Student: The target is cytosine deaminase: MDSSAQPIRRIASNLLWTPGGIVRNPLLTLAPDGWVVAVGSCSDPDRLAATEFYAGLLVPDFPADYRTAFERLCRDSATPLPELLAQTVTPGGVLVVISGLDYESMRLTSRSQIRRL

The starting minibinder is: NELNEDERKQMRIEVRWFVRQFRRYAGLSDKEIRRKSKNEFKEIVPDEEELDELIDEALREVAEEEAAAAQ

This is the structural model for those sequences.
Amino acid sequence: MDSSAQPIRRIASNLLWTPGGIVRNPLLTLAPDGWVVAVGSCSDPDRLAATEFYAGLLVPDFPADYRTAFERLCRDSATPLPELLAQTVTPGGVLVVISGLDYESMRLTSRSQIRRL
Amino acid sequence: NELNEDERKQMRIEVRWFVRQFRRYAGLSDKEIRRKSKNEFKEIVPDEEELDELIDEALREVAEEEAAAAQ
Repeated sequence: MDSSAQPIRRIASNLLWTPGGIVRNPLLTLAPDGWVVAVGSCSDPDRLAATEFYAGLLVPDFPADYRTAFERLCRDSATPLPELLAQTVTPGGVLVVISGLDYESMRLTSRSQIRRL
Repeated sequence: NELNEDERKQMRIEVRWFVRQFRRYAGLSDKEIRRKSKNEFKEIVPDEEELDELIDEALREVAEEEAAAAQ
């Protein structure tokens, strides 16, 4: 067997949501099972060839039924998304990216979309 | 359906960020960046002409940033 062949993903995006606040230009390293094992800054040119880039806000630990959860969040335009996410994330969830945001207010818009990474 | 003024302003932020990452960190050509950007944003901005304009603006803006940084 060759356990060194397990794939590792590096994912960069515009923003990352954390319970402690928004991180700009994040670089996440994921284990093969999707666990985030490191959070860095996307400024190291040696990482470019193997990095996946997605525009938007990365959210770790999003509910596994992410489309249903996202539809629910989209119905609350009065609350900034980071505040909604604090009440939405759950341990053992999935990594998603949410795009099409209003970055001035950090709110979802009618064009916002979610993708599971 | 077409972007309104506020939507276009916000999409410029995302598209410019995306283009900048590929220019700065992946070294891709403008042609490759355009292809990746169209794939990334086509569902948010389905009007191909609007999306092309956003990508063109982003490519110009990032090129200007690189030129200024080289001073």

Tutor: Every structure and change in binding discussed here is computed, with no measurement to confirm it.

Student: What does the binder substitution Ile44→Met do to complex formation?

Tutor: Complex formation is predicted to be disfavoured, so the starting design remains the incumbent. Ile44, in helix 2, rests against target Ser99, Arg111 and Gln113, and its backbone hydrogen-bonds to Arg111. Methionine only grazes this patch, and the binder's N-terminus also loses backbone bonds to Arg111. A compact, branched side chain probably seats better here.

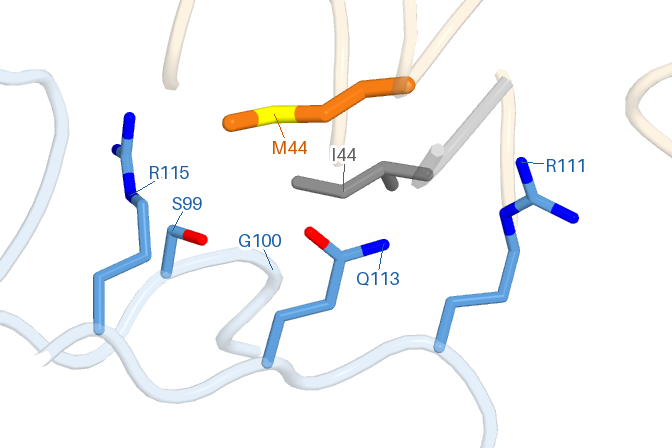
Ile44→Met near target Ser99, Arg111 and Gln113, with the old side chain gray, the new one orange and target residues blue. The close-ups each come from a single predicted structure, whose polar contacts are dashed; the text counts only contacts that most of the models share.

Student: How does Tyr25→Lys + Glu40→Trp + Glu43→Thr affect binding strength?

Tutor: Predicted strength decreases. In the incumbent, Tyr25 lies against target Cys42, Ser43 and Leu48, Glu40 pairs with target Arg115, and Glu43 brushes target Gln113. The mutant cannot be placed reliably, so its contacts are unknown and no single substitution can be blamed.

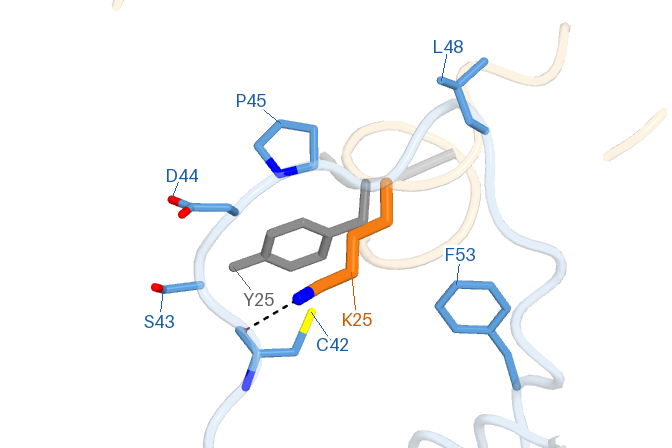
Tyr25→Lys beside target Cys42, Ser43 and Leu48.

Student: With Asp6→Lys + Glu40→His, does binding drop?

Tutor: No, it is predicted to climb sharply, and this mutant becomes the incumbent. Asp6, in helix 1, has no stable partner, whereas lysine forms a salt bridge with target Asp102, putting a positive charge by an acidic loop. His40 gives up glutamate's salt bridge to target Arg115 but lies against Tyr54 and Ala55. Binder Trp17 also gains contact with target Ala12 and Phe53. Either substitution, or both, could supply the gain.

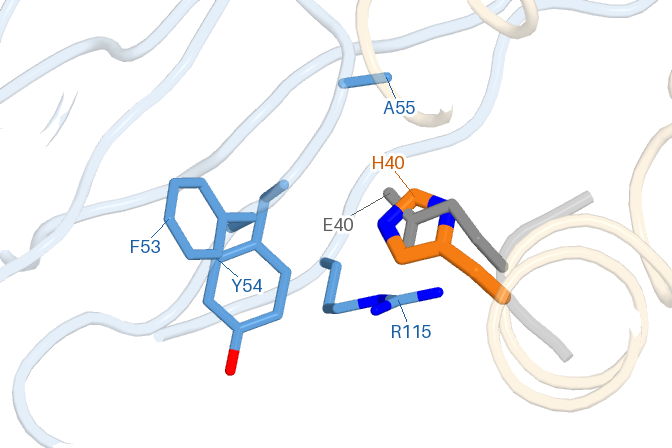
Glu40→His beside target Tyr54, Ala55 and Arg115.

Student: Would you expect Gln10→Ile + Ile13→Gln to loosen the binder's hold?

Tutor: Yes, the modelled hold loosens greatly, with no dependable bound arrangement. In helix 1, Gln10 hydrogen-bonds to the backbone of target Tyr103, while Ile13 gives that tyrosine a nonpolar neighbour. The exchange plausibly puts polar and greasy groups where each fits less well.

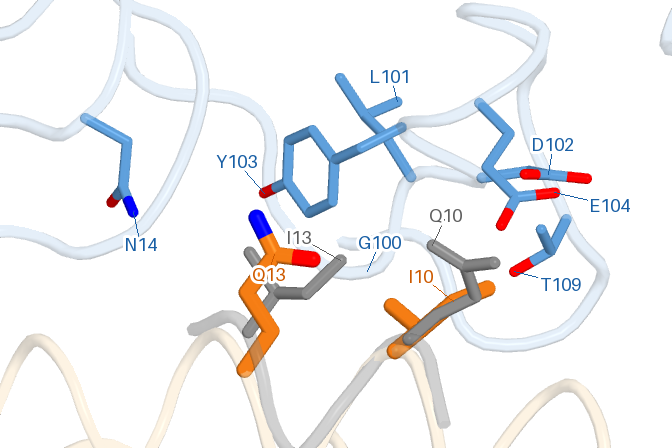
Gln10→Ile + Ile13→Gln near target Asp102 and Tyr103.

Student: If Asn1→Ser + Arg24→Asn + Ile44→Thr were made, would it lose grip?

Tutor: Yes, its predicted grip is far weaker and its placement uncertain. The incumbent's Asn1 and Ile44 both bond to target Arg111 through their backbones, while its Arg24 has no lasting contact. Threonine keeps isoleucine's branching but offers less nonpolar surface, which may contribute.

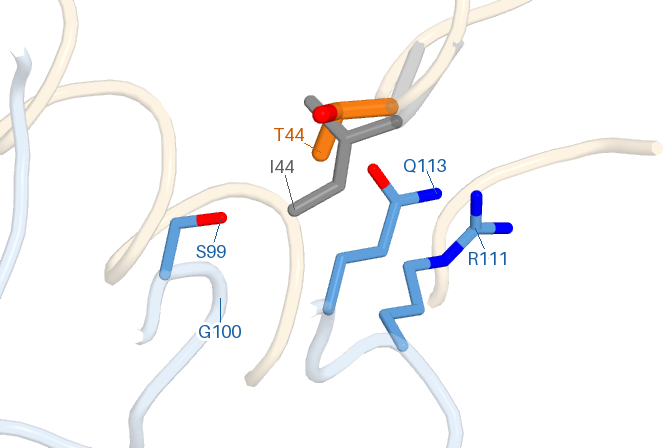
Ile44→Thr, overlaid on the earlier design's pose, near target Ser99, Arg111 and Gln113.

Student: What is the prediction for complex formation with Leu3→Ile + Glu7→Gln?

Tutor: It is predicted to be strongly disfavoured. Binder Leu3 and Glu7 both lean on target Arg111, with Glu7 forming a salt bridge. Glutamine removes that charge and isoleucine reshapes the neighbouring surface. Either could matter, but there is no trustworthy mutant structure to consult.

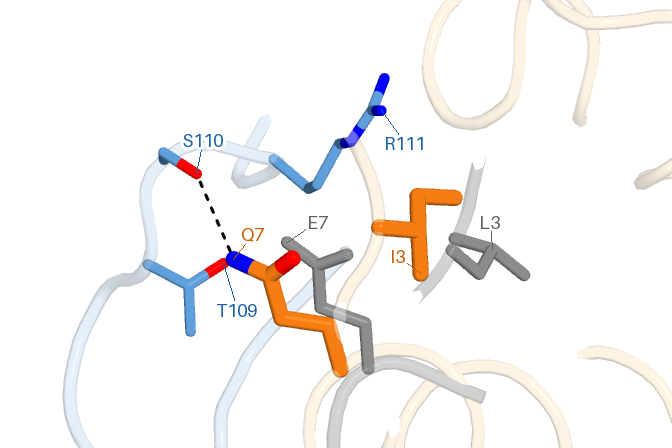
Leu3→Ile + Glu7→Gln near target Ser110 and Arg111.

Student: What is the impact of Gln10→Phe + Trp17→Ile + Gln21→Phe on binding strength?

Tutor: Computed strength falls steeply, and no clear pose emerges. The incumbent's Trp17 spreads across target Ala12 to Asn14 and Phe53 to Ala55, a span isoleucine is unlikely to cover. The phenylalanines replace amides that meet target Tyr103 and Phe53, so the loss could have several sources.

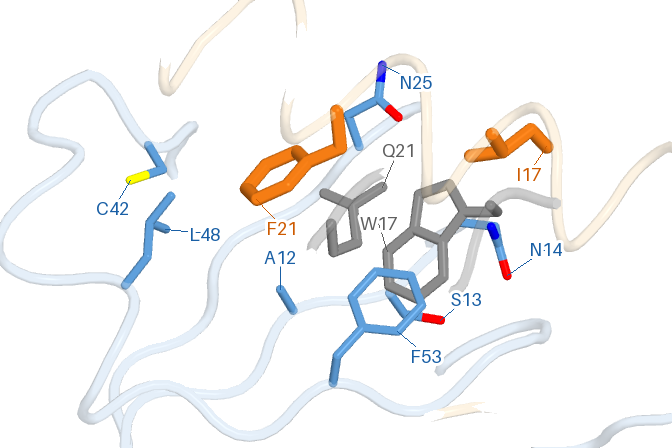
Trp17→Ile + Gln21→Phe near target Ser13, Asn14 and Phe53.

Student: Judge Gln10→Asn: does binding drop?

Tutor: No, predicted binding climbs, and Asn10 joins the incumbent. The shorter amide keeps the hydrogen bond to the backbone of target Tyr103, adds one to that of Leu101, and nestles against Leu101, Asp102 and Tyr103. Its reach seems better matched to this loop.

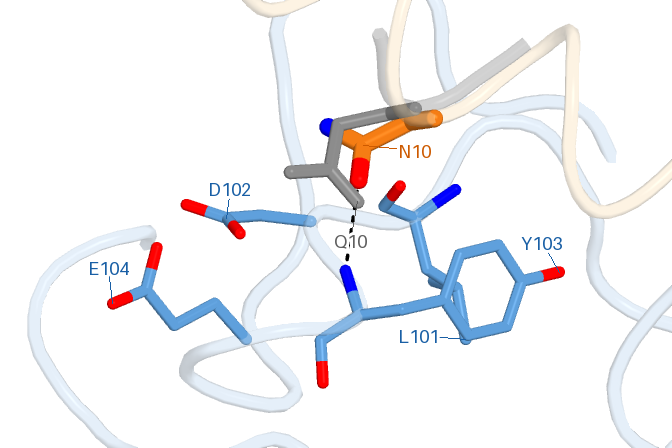
Gln10→Asn beside target Leu101, Asp102 and Tyr103.

Student: Should Trp17→Phe + Ile44→Met loosen the hold?

Tutor: Yes, a large loosening is expected. Phe17 retains only target Ser13 and Asn14 from tryptophan's broad footprint, and loses its hydrogen bond to target Asn25. Binder His40 also loses a bond to the backbone of target Ala55. Met44 keeps most of isoleucine's contacts here, but it is unfavourable alone in the starting design, so the smaller ring cannot take all the blame.

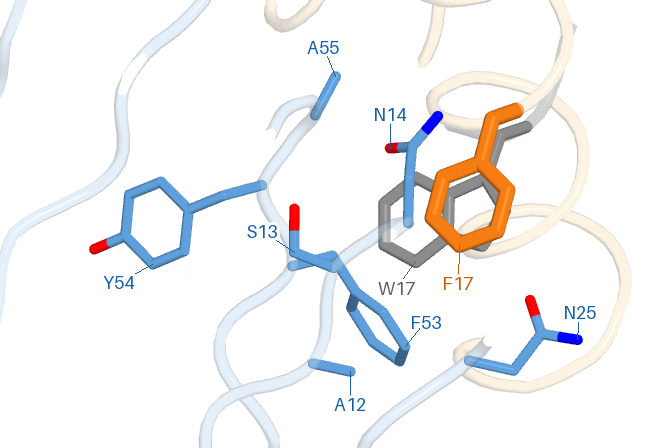
Trp17→Phe near target Ser13, Asn14, Asn25 and Phe53.

Student: Would a Glu2→Asp + Lys9→Met + Glu14→Gly mutant lose grip?

Tutor: Yes, the computed grip slackens greatly, leaving no reliable pose. Binder Glu2 bonds to target Arg111 through its backbone, and Lys9 only skims target Glu104. Glu14 is more engaged, hydrogen-bonding to target Tyr103 and the Gly100 backbone. Glycine removes that side chain and may destabilize helix 1, making it a likely but unproven cause.

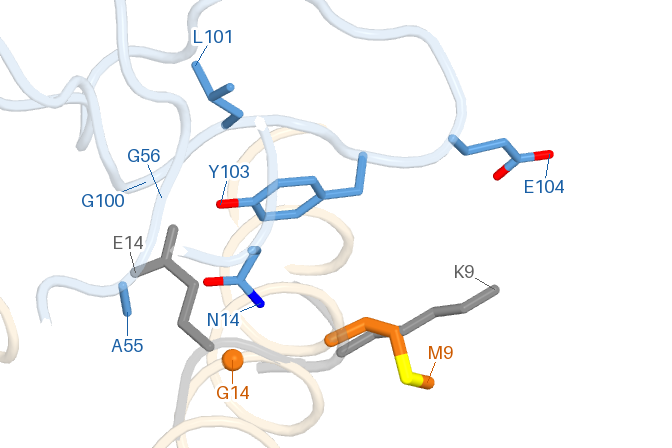
Lys9→Met + Glu14→Gly, overlaid on the earlier design's pose, near target Gly100, Tyr103 and Glu104.

Student: How does complex formation respond to Phe22→Tyr?

Tutor: It is predicted to be essentially unaffected, so the incumbent keeps Phe22. Either ring rests on target Phe53, and the added hydroxyl finds no partner on the target. Contacts shift along helix 2, including a new hydrogen bond from His40 to target Arg115, without a net benefit.

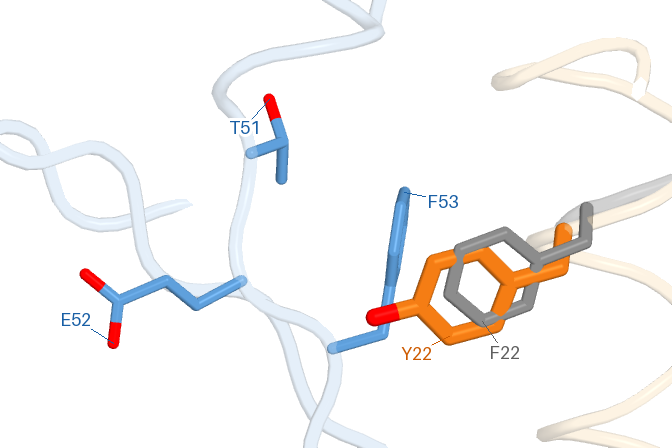
Phe22→Tyr beside target Thr51, Glu52 and Phe53.

Student: What happens to binding strength with Phe18→Leu + Gln21→Asn + Ala26→His?

Tutor: Predicted strength increases, and all three substitutions enter the incumbent. Leu18 and Asn21 stay against target Phe53 with smaller side chains. Where Ala26 makes no consistent contact, histidine reaches target Ala49 and Phe53 and hydrogen-bonds to the Thr51 backbone. Extending the interface this way may explain the gain, though His26 is not tested alone. The gain comes despite binder Trp17 losing its bond to target Asn25.

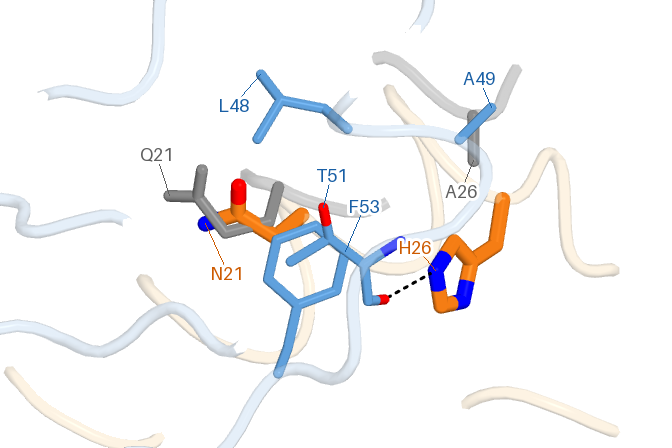
Gln21→Asn + Ala26→His near target Ala49, Thr51 and Phe53.

Student: Does binding drop with Glu7→Gln + Asn10→Val + Leu18→Tyr?

Tutor: Yes, it is predicted to drop a long way, and the bound geometry is unresolved. Gln7 lacks the charge for pairing with target Arg111, valine has no amide for the target's Tyr103 backbone, and Tyr18 brings a polar ring beside target Phe53. Both mutants containing Gln7 fare badly, which hints that the salt bridge matters.

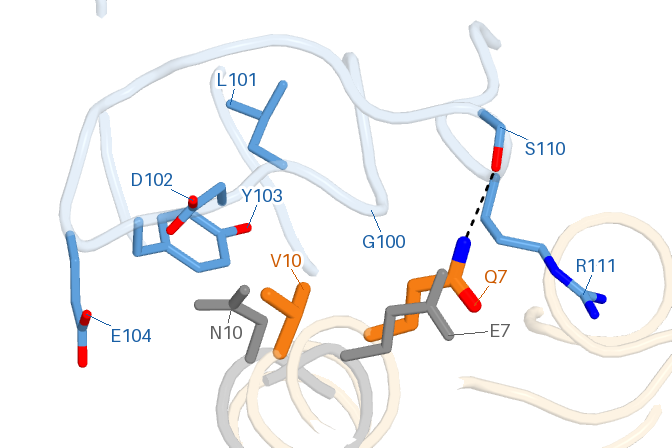
Glu7→Gln + Asn10→Val near target Leu101, Tyr103 and Arg111.

Student: Would you expect a looser hold from Ile13→Val + Glu14→Ala + His40→Val?

Tutor: Yes, the predicted hold is far looser, without a credible pose. The incumbent's Ile13 and Glu14 both meet target Tyr103, while its His40 hydrogen-bonds to target Ala55 and Arg115. All three replacements are smaller, and none has a hydrogen-bonding side chain, so both helices probably lose support.

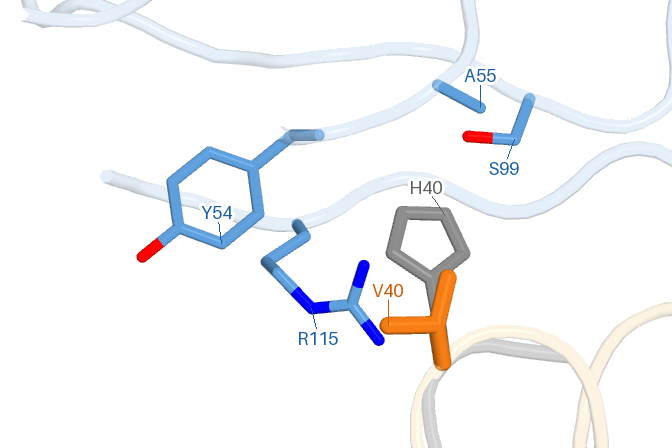
His40→Val, overlaid on the earlier design's pose, near target Tyr54, Ala55 and Arg115.

Student: If Trp17→Tyr were made, would the binder lose grip?

Tutor: No, its modelled grip stays about the same, and the incumbent retains Trp17. Tyrosine covers less ground, touching target Ser13, Asn14 and Phe53, but adds a hydrogen bond to the Ser13 backbone that may compensate. Nearby, binder Leu18 picks up target Tyr54, while binder Phe22 parts from Phe53.

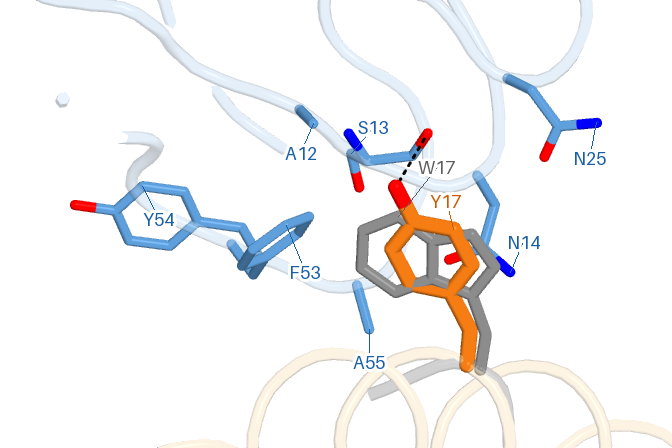
Trp17→Tyr near target Ser13, Asn14 and Phe53.

Student: Predict the effect of Glu7→Asp + Glu14→Gln + Glu43→Asp on complex formation.

Tutor: It is computed to be heavily disfavoured. Asp7 still pairs with target Arg111, and Asp43 still touches target Gln113. Gln14 keeps its bond to target Tyr103 but loses Ser99 and the Gly100 backbone, and binder Asn10 loses much of its contact with the same loop. Even conservative substitutions can apparently unsettle this network, though their individual shares are unknown.

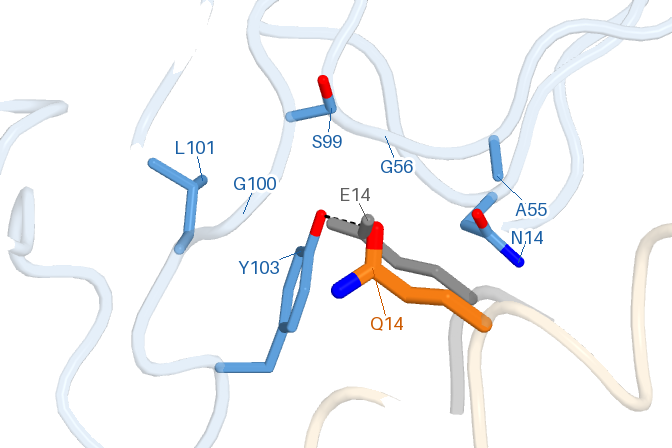
Glu14→Gln near target Ser99, Gly100 and Tyr103.

Student: How does Asn10→Gly + Ile13→Tyr bear on binding strength?

Tutor: Predicted strength is about unchanged, so the incumbent stands. Gly10 hardly reaches the target loop that asparagine bonds to. Tyr13, however, keeps contact with target Tyr103 and adds Asn14, bonding to it through the binder backbone, while binder Lys9 gains a salt bridge to target Glu104. These gains may offset the missing amide.

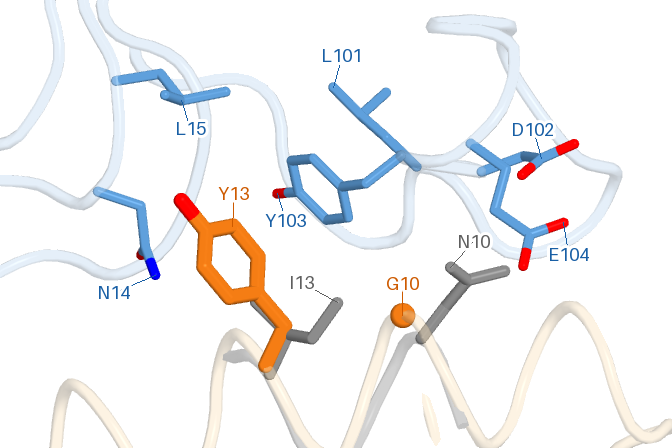
Asn10→Gly + Ile13→Tyr near target Asn14, Tyr103 and Glu104.

Student: Consider Ile13→Thr + Asn21→Ile: does binding drop?

Tutor: Yes, predicted binding drops sharply, and the mutant has no convincing placement. Threonine offers target Tyr103 less nonpolar surface than Ile13 does, while Ile21 puts a branched hydrocarbon where an amide meets target Phe53. The contacts cannot say which matters more.

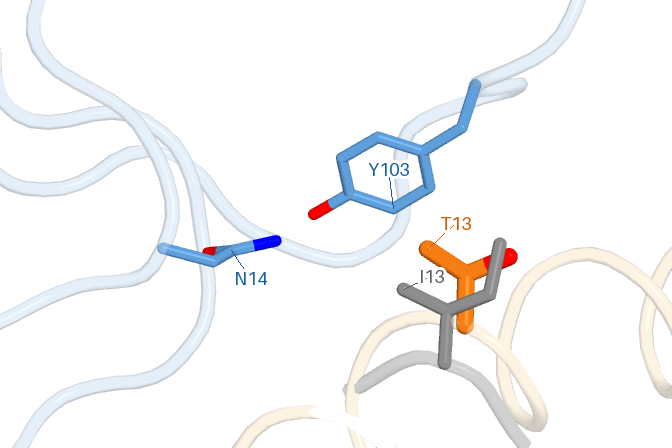
Ile13→Thr beside target Asn14 and Tyr103.

Student: Which design comes out best overall?

Tutor: The incumbent carrying Asp6→Lys + Gln10→Asn + Phe18→Leu + Gln21→Asn + Ala26→His + Glu40→His is predicted to bind far better than the start, with a confidently modelled interface. Its sequence is: NELNEKERKNMRIEVRWLVRNFRRYHGLSDKEIRRKSKNHFKEIVPDEEELDELIDEALREVAEEEAAAAQ

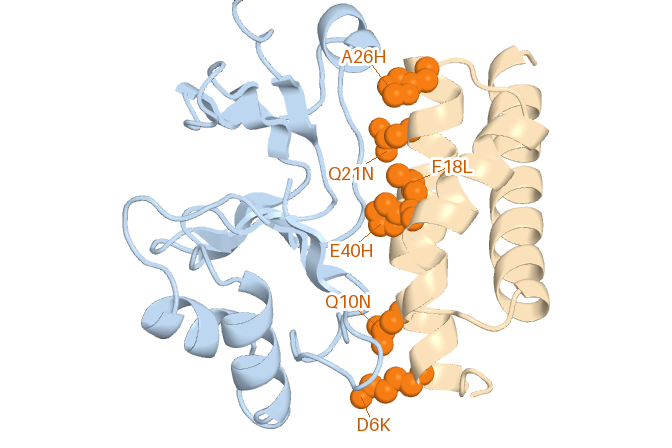
The whole final complex, with the target pale blue, the binder pale orange and side chains that differ from the start as orange spheres.

Student: What does this target want from a binder?

Tutor: The predictions favour complementary charges early in helix 1, with Lys6 facing target Asp102 and Glu7 facing target Arg111. Along the target's Gly100 to Tyr103 loop, they favour a short amide at binder position 10, glutamate at 14 and a substantial nonpolar surface at 13. Glycine at 10 is tolerated alongside tyrosine at 13.

Binder position 17 suits an aromatic ring with a polar group, either tryptophan or tyrosine. Around target Phe53, the favoured binder set is Leu18, Asn21, phenylalanine or tyrosine at 22, Tyr25 and His26. In helix 2, His40 supplies a ring and hydrogen bonds by target Tyr54, Ala55 and Arg115, and branched Ile44 fits beside target Ser99 and Gln113.

The predictions argue against methionine at binder position 44. Less certainly, because the substitutions come in groups, they also argue against neutralizing Glu7 or Glu14, shrinking Ile13, placing bulky or branched hydrophobic residues at 10 or 21, and reducing Trp17 to phenylalanine or isoleucine.